Researcher: The surface this antibody Fv covers runs along a helix and the loop after it, taking in nearby strands, the chain's first residue and the end of another helix. It belongs to an AsnC/Lrp family transcriptional regulator from Paracoccaceae.

The target, possibly one domain of the protein, is: MRCVFVQFRCQPGKTYEVADAIYAREVVSELYSTSGDYDLIAKVYIPEEADVGHWLTGALFDIPGISRTLTTMTFKAF

The starting design is: VH: QVQLVQSGAEVKKPGASVKVSCKAFGYIYPHQGIHWVRQAPGQGLEWVGWIRLDTGKTNYAQKFQGRVTMTRDTSISTAYMELSRLRSDDTAVYYCARPDGETPYLAIWGQGTMVTVSS VL: DIQMTQSPSSVSASVGDRVTIACRASESISKLLNWYQQRPGKAPQLLIYAASNLQSGVPSRFSGSGSGTDFTLTINSLQPEDFATYYCQQLYYISRTFGGGTKLEIK

Predicted starting complex, target first:
Amino acid sequence: MRCVFVQFRCQPGKTYEVADAIYAREVVSELYSTSGDYDLIAKVYIPEEADVGHWLTGALFDIPGISRTLTTMTFKAF
Amino acid sequence: QVQLVQSGAEVKKPGASVKVSCKAFGYIYPHQGIHWVRQAPGQGLEWVGWIRLDTGKTNYAQKFQGRVTMTRDTSISTAYMELSRLRSDDTAVYYCARPDGETPYLAIWGQGTMVTVSS
Amino acid sequence: DIQMTQSPSSVSASVGDRVTIACRASESISKLLNWYQQRPGKAPQLLIYAASNLQSGVPSRFSGSGSGTDFTLTINSLQPEDFATYYCQQLYYISRTFGGGTKLEIK
Repeated sequence: MRCVFVQFRCQPGKTYEVADAIYAREVVSELYSTSGDYDLIAKVYIPEEADVGHWLTGALFDIPGISRTLTTMTFKAF
Repeated sequence: QVQLVQSGAEVKKPGASVKVSCKAFGYIYPHQGIHWVRQAPGQGLEWVGWIRLDTGKTNYAQKFQGRVTMTRDTSISTAYMELSRLRSDDTAVYYCARPDGETPYLAIWGQGTMVTVSS
Repeated sequence: DIQMTQSPSSVSASVGDRVTIACRASESISKLLNWYQQRPGKAPQLLIYAASNLQSGVPSRFSGSGSGTDFTLTINSLQPEDFATYYCQQLYYISRTFGGGTKLEIK
């Protein structure tokens, strides 16, 4: 599996509902609330052969209450 | 080889509890869970709940809140579902199910455990 | 919990026929819907995931479509082994609700 990081900006008052929905999709190993421009950061597992953008849209980005996302690709784990 | 093997059939009286086990063979990603699904004779599939293997976090169908407990023992790759205060309408085959490989979709099902509740 | 409604509850058809089974969600679930086949006395088997993707090993005569609230499973040129019960399941919310099932019987 390939790992990427996704930050989520949530509609006001929706962060915990969005976090629960993200967690229930069974594709996230770690999920944290954050300060700054985004409300959540997730470590997401993606199949090696998948198109990252298409896969994330199908798995996570249609959850009600998400207003923005930022995906950070990774290359090497140390 | 990925597979789920469940404990054997059980006969219980109303008011009792039952604990069904589901042993996983093959690799399971820690962020994935074991789902429990039941089917009464001649009826459809009913989702009972889910347990995430790395954290033990559970989510139960509202119908079963307060009567079901899902646990796991990661040292033996086994999940459990316990249903208490049994009634005759809890008579069903209970399945465990999990994702196959990297996807979150339930492709691997146990053989089912028949639980019969009768006086 | 979200409600999943399948129709018809049963259908009679002949080998070689084309059959379409419908599933409706009480609210939008995007494309997060699976289809399962269950033969008598057996555990369910995943056929279609995420509305339209064939599970590995599933014959191409099976197809799925839909998004939002309305979904269909289509079986082209029915074979004897296709006479079974079919279930949809939503994966959009934590509660993974199944439809009531559609029994496909030989005419």

Modeller: The structures are computed and each change's effect is inferred from a prediction of the interface, so nothing here is measured. H: and L: mark the binder's heavy and light chains, and residues without a prefix are the target's. Numbering is sequential along each chain, following no antibody scheme.

Researcher: The first round pairs H:p.Gly33Ser with L:p.Arg96Gln. True or false: they weaken binding.

Modeller: True, predicted binding is weaker, and the starting design remains the current lead. The backbone of H:Gly33 in CDR-H1 hydrogen-bonds to Glu26, while L:Arg96 in CDR-L3 forms a salt bridge with Glu26 and bonds to the Ala24 backbone. The variant cannot be placed reliably on the target, so its contacts are unknown, and neither change can be blamed alone.

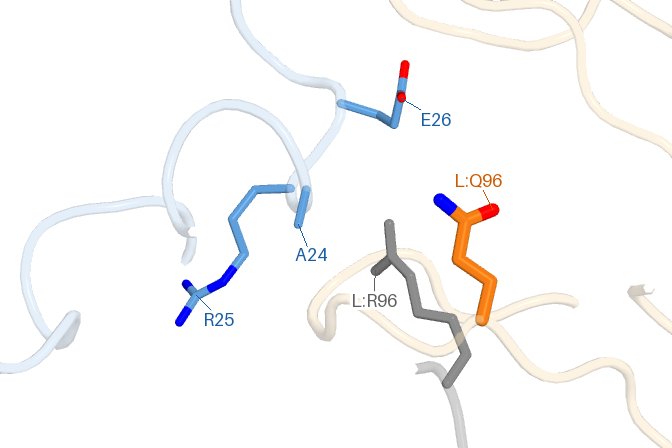
L:p.Arg96Gln near Ala24, Arg25 and Glu26, with the old side chain gray, the new one orange and target residues blue. In every panel, a dashed line is a polar contact in that particular model; some don't hold up in repeat predictions, and the text doesn't count them.

Researcher: Compared with the current lead, does H:p.His31Phe with L:p.Tyr92Leu improve binding?

Modeller: Yes, predicted binding improves, and both are carried forward. In CDR-H1, H:Phe31 gives up histidine's hydrogen bond to the Glu26 backbone and rests against Met1, Glu26, Val27 and Tyr45. In CDR-L3, L:Leu92 loses tyrosine's bond to the Asp62 backbone but adds Ala21 and Ile63 to its Pro64 contact. Nonpolar side chains may suit these patches, though their separate contributions are unresolved.

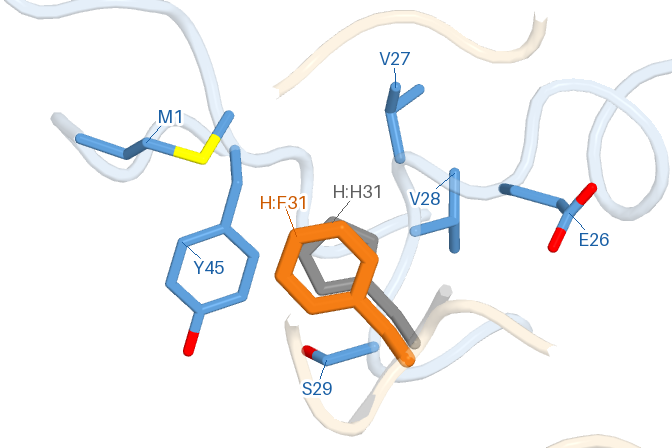
H:p.His31Phe beside target residues Met1, Glu26, Val27 and Tyr45.

Researcher: Would a variant with H:p.Arg52Lys and L:p.Arg96Gln outcompete the current lead?

Modeller: Plausibly not; they are predicted to be evenly matched, and neither change is kept. In CDR-H2, H:Lys52 still touches Tyr23 and bonds to the Val28 backbone, but lacks arginine's bonds to Tyr23 and Ser29. L:Gln96 makes no lasting contact, so the salt bridge to Glu26 seems dispensable here. That casts suspicion on H:p.Gly33Ser in the first round, without isolating it.

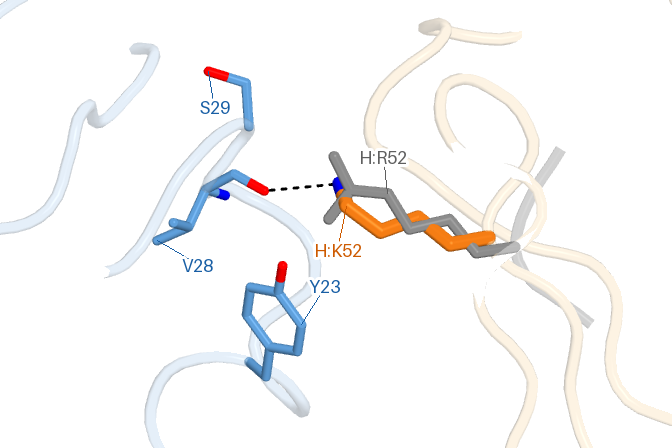
H:p.Arg52Lys with target residues Tyr23, Val28 and Ser29.

Researcher: True or false: L:p.Leu91Trp makes a weaker binder.

Modeller: True, it is predicted to be weaker, so leucine stays. This CDR-L3 position hydrogen-bonds to Arg25 through its backbone either way. Tryptophan also leans on Arg25, while H:Arg52 loses its bond to the Val28 backbone. The bulky ring may shift the fit, but the contacts give no clear cause.

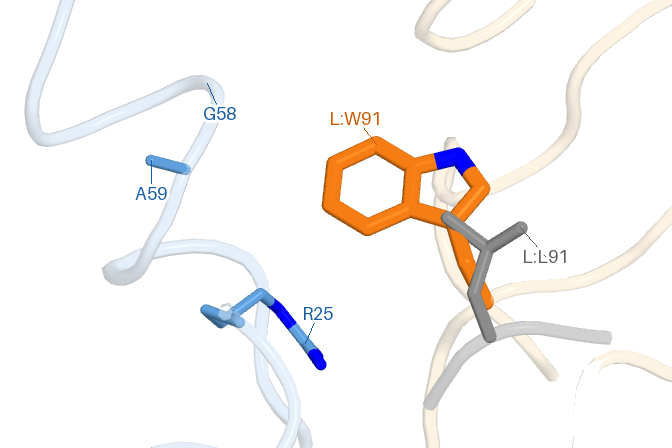
L:p.Leu91Trp near target residues Arg25, Gly58 and Ala59.

Researcher: Does H:p.Glu102Leu bind better than the current lead?

Modeller: Yes, modelled binding improves, and this becomes the current lead. Glutamate at this CDR-H3 position touches Met1 and Pro47. Leucine keeps both and reaches Val27, Tyr45 and Ile46. That patch is largely hydrophobic, so it probably accepts a branched hydrocarbon more readily than a carboxylate, which is costly to remove from water.

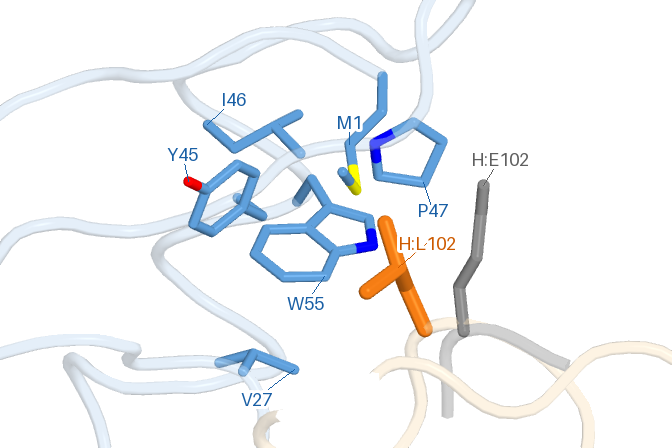
H:p.Glu102Leu among target residues Met1, Val27, Tyr45, Ile46 and Pro47.

Researcher: Would L:p.Ser30Leu outcompete the current lead?

Modeller: No, it is predicted to lose by a wide margin, and is dropped. L:Ser30 in CDR-L1 hydrogen-bonds to the Asp62 backbone and touches Pro64. Leucine lies against both residues but loses the bond, and the link from L:Leu91 to Arg25 also disappears. Covering a backbone polar group while removing its partner may explain the cost.

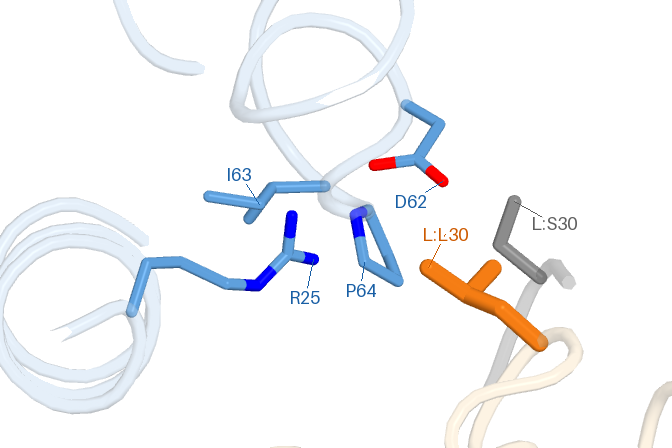
L:p.Ser30Leu beside target residues Arg25, Asp62, Ile63 and Pro64.

Researcher: True or false: L:p.Leu32Phe weakens binding.

Modeller: False, predicted binding strengthens, and the change is kept. Leucine at this CDR-L1 position only grazes Arg25 and Ile63, whereas phenylalanine sits against both and against Asp62. The larger ring probably fills space that leucine leaves open, and an aromatic face is generally a good neighbour for arginine.

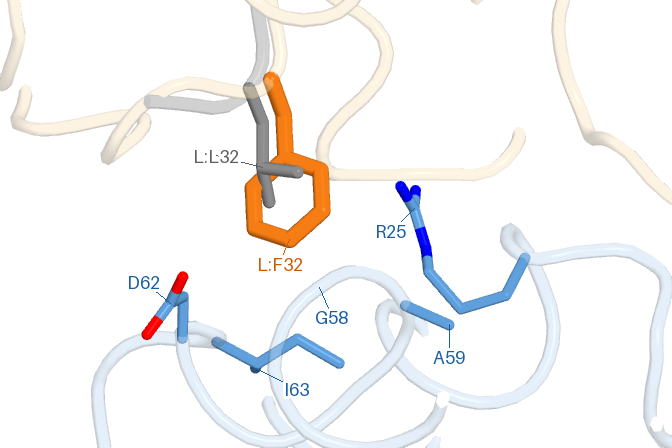
L:p.Leu32Phe with target residues Arg25, Asp62 and Ile63.

Researcher: Against the current lead, is binding improved by H:p.Leu102Gly?

Modeller: No, computed binding declines, and leucine stays. Its packing against Val27, Tyr45, Ile46 and Pro47 gives way to faint contact with Met1 and Val27, and H:Gln32 loses hold of Glu26. Glycine is uncharged too, so the patch appears to reward a side chain that fills it.

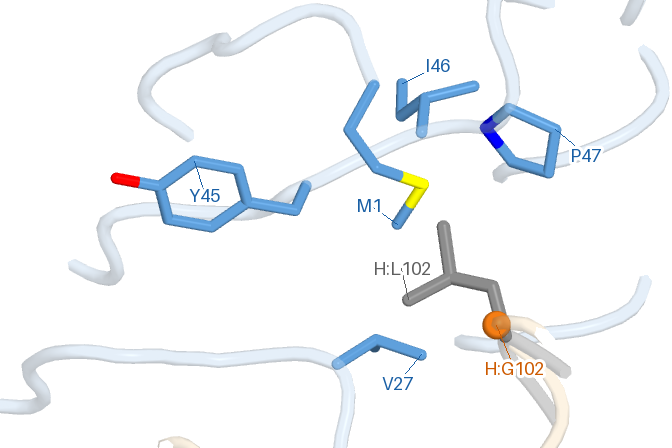
H:p.Leu102Gly near target residues Val27, Tyr45, Ile46 and Pro47.

Researcher: Would L:p.Ser30Asn beat the current lead to the target?

Modeller: Plausibly not; the predictions are about level, so serine remains. Asparagine preserves the hydrogen bond to the Asp62 backbone and rests on Asp62 instead of Pro64. Set beside the leucine result, this suggests the position needs a small polar side chain able to make that bond.

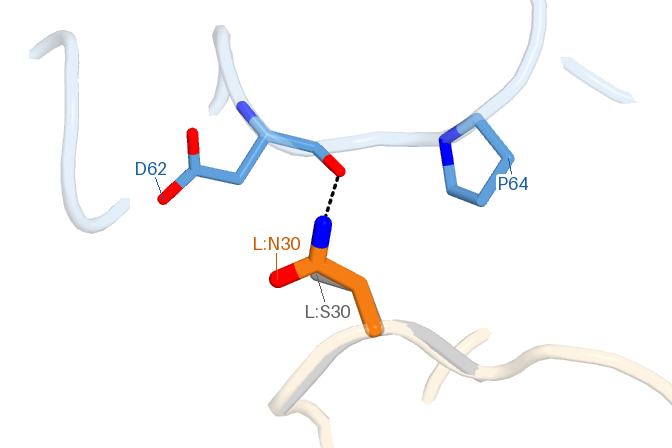
L:p.Ser30Asn beside target residues Asp62 and Pro64.

Researcher: True or false: H:p.Lys57Phe makes a weaker binder.

Modeller: False; predicted binding barely shifts, and the current lead stands. Lysine in CDR-H2 lies against Tyr23, while phenylalanine finds no consistent partner. H:Trp50 also loses its Tyr23 contact, and L:Ile94 gains a backbone bond to Asp20. This position seems to contribute little.

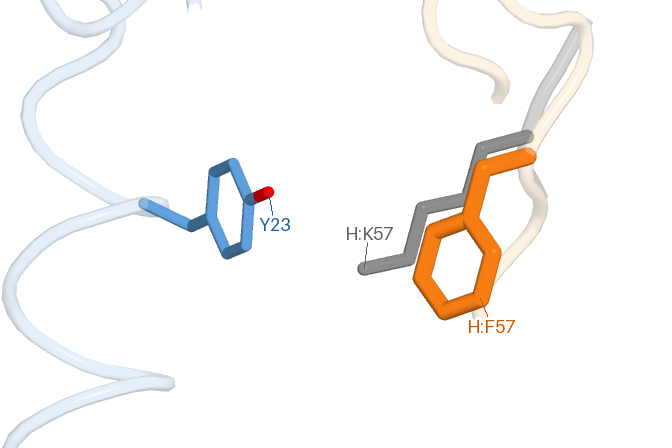
H:p.Lys57Phe with target residue Tyr23.

Researcher: Does going back with H:p.Leu102Glu improve on the current lead?

Modeller: No, predicted binding declines, so leucine is retained. Glutamate touches Met1 and Pro47 but leaves Val27, Tyr45 and Ile46, and H:Gln32 again parts from Glu26. Leucine's advantage over both glutamate and glycine supports a preference for hydrophobic bulk here.

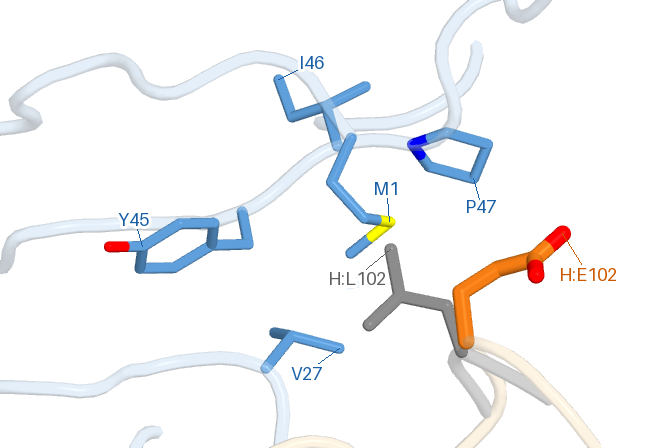
H:p.Leu102Glu among target residues Met1, Val27, Tyr45, Ile46 and Pro47.

Researcher: Would L:p.Leu91Lys outcompete the current lead?

Modeller: No, it is expected to lose, and is set aside. The backbone bond to Arg25 survives, but lysine brings a positive charge close to that arginine. Repulsion is the likely cost, and a new hydrogen bond from L:Tyr93 to Glu17 apparently fails to offset it.

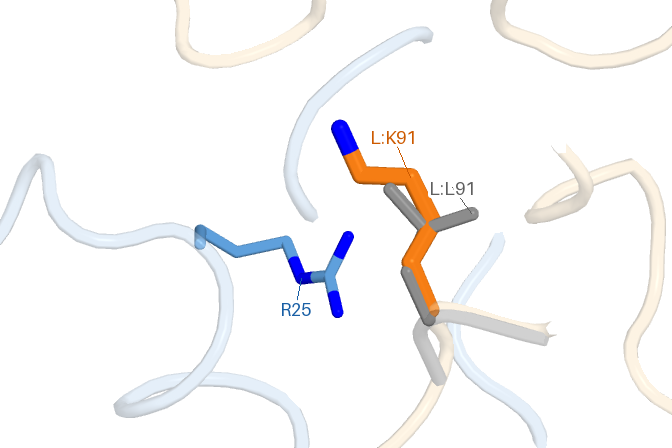
L:p.Leu91Lys next to target residue Arg25.

Researcher: True or false: H:p.Gln32Asn weakens binding.

Modeller: False; modelled binding hardly moves, and glutamine stays in CDR-H1. The shorter amide keeps the hydrogen bond to the Glu26 backbone but no longer packs against that residue. H:Pro99 picks up contact with Glu26 as H:Trp50 loses its bond there, so the differences may roughly cancel.

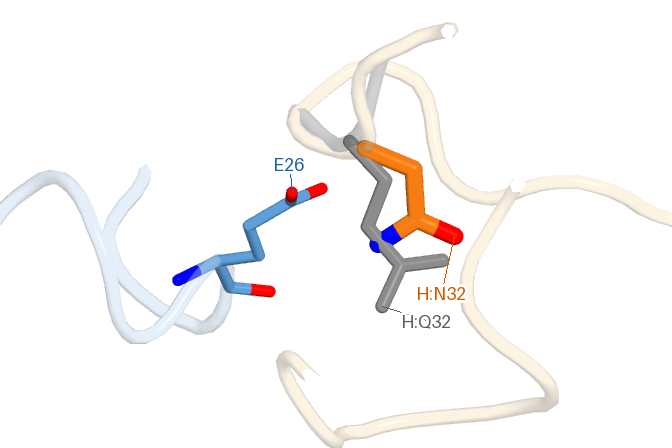
H:p.Gln32Asn next to target residue Glu26.

Researcher: Compared with the current lead, does L:p.Leu91Asp improve binding?

Modeller: Yes, predicted binding improves, and the change is carried forward. Aspartate keeps the backbone bond to Arg25 and adds a salt bridge to it. Elsewhere, L:Ile94 gains contacts with Asp20, while H:Trp50 and H:Arg52 lose some around Tyr23 and Glu26. Since lysine and tryptophan both rank below leucine, a compact side chain of complementary charge looks like the best fit.

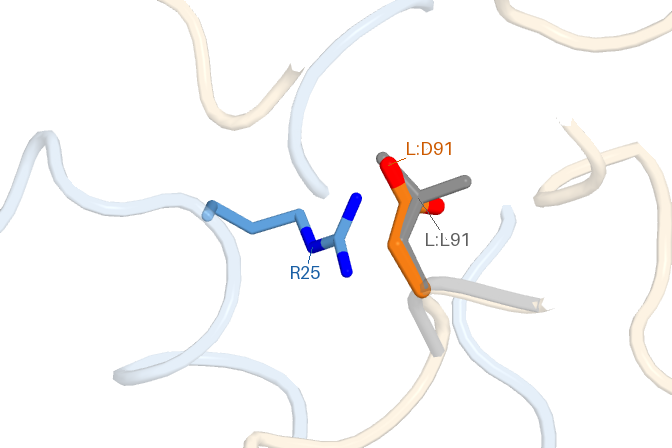
L:p.Leu91Asp beside target residue Arg25.

Researcher: Would H:p.Phe31Glu outcompete the current lead?

Modeller: Plausibly not; they look evenly matched in the predictions, and phenylalanine is retained. Glutamate still touches Val27, Val28 and Ser29 but loses Glu26 and Tyr45, while H:Trp50 and H:Arg52 regain contacts with Tyr23, perhaps compensating. The ring seems inessential, a reason not to credit it alone for the second round's gain.

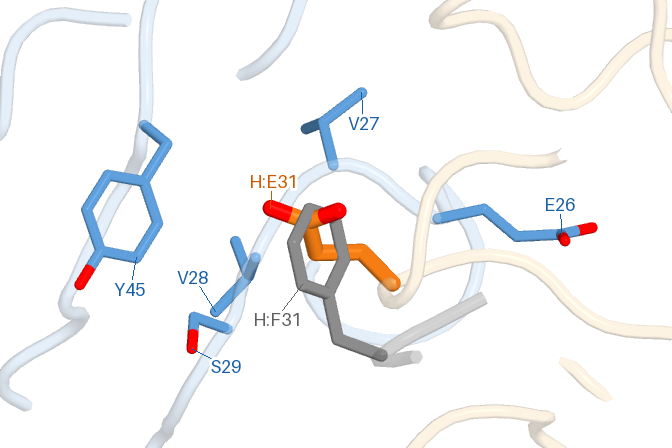
H:p.Phe31Glu with target residues Glu26, Val27, Val28, Ser29 and Tyr45.

Researcher: True or false: L:p.Asp91Ala makes a weaker binder.

Modeller: True, predicted binding weakens, so aspartate stays. Alanine retains the backbone bond to Arg25 but cannot form the salt bridge. The surrounding contacts largely revert too, with H:Trp50 regaining Tyr23 and Glu26 and L:Ile94 leaving Asp20. This suggests that aspartate helps through its charge, beyond simply being compact.

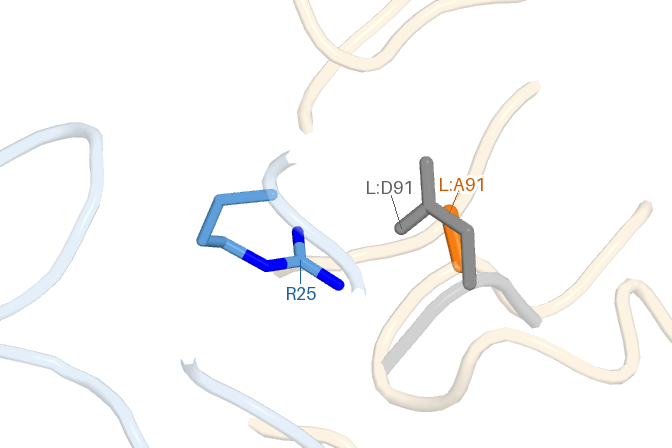
L:p.Asp91Ala near target residue Arg25.

Researcher: Which design ranks best overall?

Modeller: The one combining H:p.His31Phe, H:p.Glu102Leu, L:p.Leu32Phe, L:p.Leu91Asp and L:p.Tyr92Leu. It is predicted to bind far better than the start, and its interface is modelled with confidence, though whether it really binds is unknown.

Its sequence is: VH: QVQLVQSGAEVKKPGASVKVSCKAFGYIYPFQGIHWVRQAPGQGLEWVGWIRLDTGKTNYAQKFQGRVTMTRDTSISTAYMELSRLRSDDTAVYYCARPDGLTPYLAIWGQGTMVTVSS VL: DIQMTQSPSSVSASVGDRVTIACRASESISKFLNWYQQRPGKAPQLLIYAASNLQSGVPSRFSGSGSGTDFTLTINSLQPEDFATYYCQQDLYISRTFGGGTKLEIK

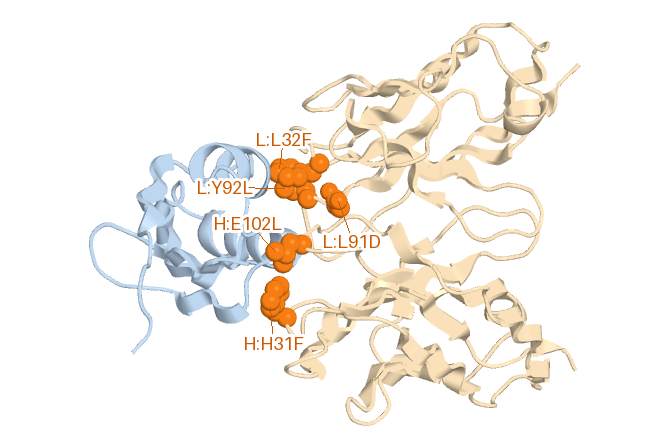
The whole final complex, with the target pale blue, the binder pale orange and side chains that differ from the start as orange spheres.

Researcher: What does this target want from a binder?

Modeller: The predictions favor hydrophobic bulk, as in H:Leu102, on the patch formed by Met1, Val27, Tyr45, Ile46 and Pro47. Around Arg25 they favor an acid, L:Asp91, and an aromatic ring, L:Phe32, that also reaches Asp62 and Ile63. The Asp62 backbone appears to need a small hydrogen-bonding partner, either L:Ser30 or asparagine.

In the best design, H:Gln32, H:Gly33, H:His35 and L:Arg96 supply polar partners for Glu26, and L:Leu92 covers Ala21, Ile63 and Pro64, although its own benefit is never isolated. There is latitude at H:Phe31, H:Gln32 and H:Lys57 for the replacements tried.

The predictions argue most strongly against leucine in place of L:Ser30. They also disfavor glycine or glutamate in place of H:Leu102, and lysine, tryptophan or alanine in place of L:Asp91. Replacing H:Gly33 and L:Arg96 together with serine and glutamine is likewise best avoided.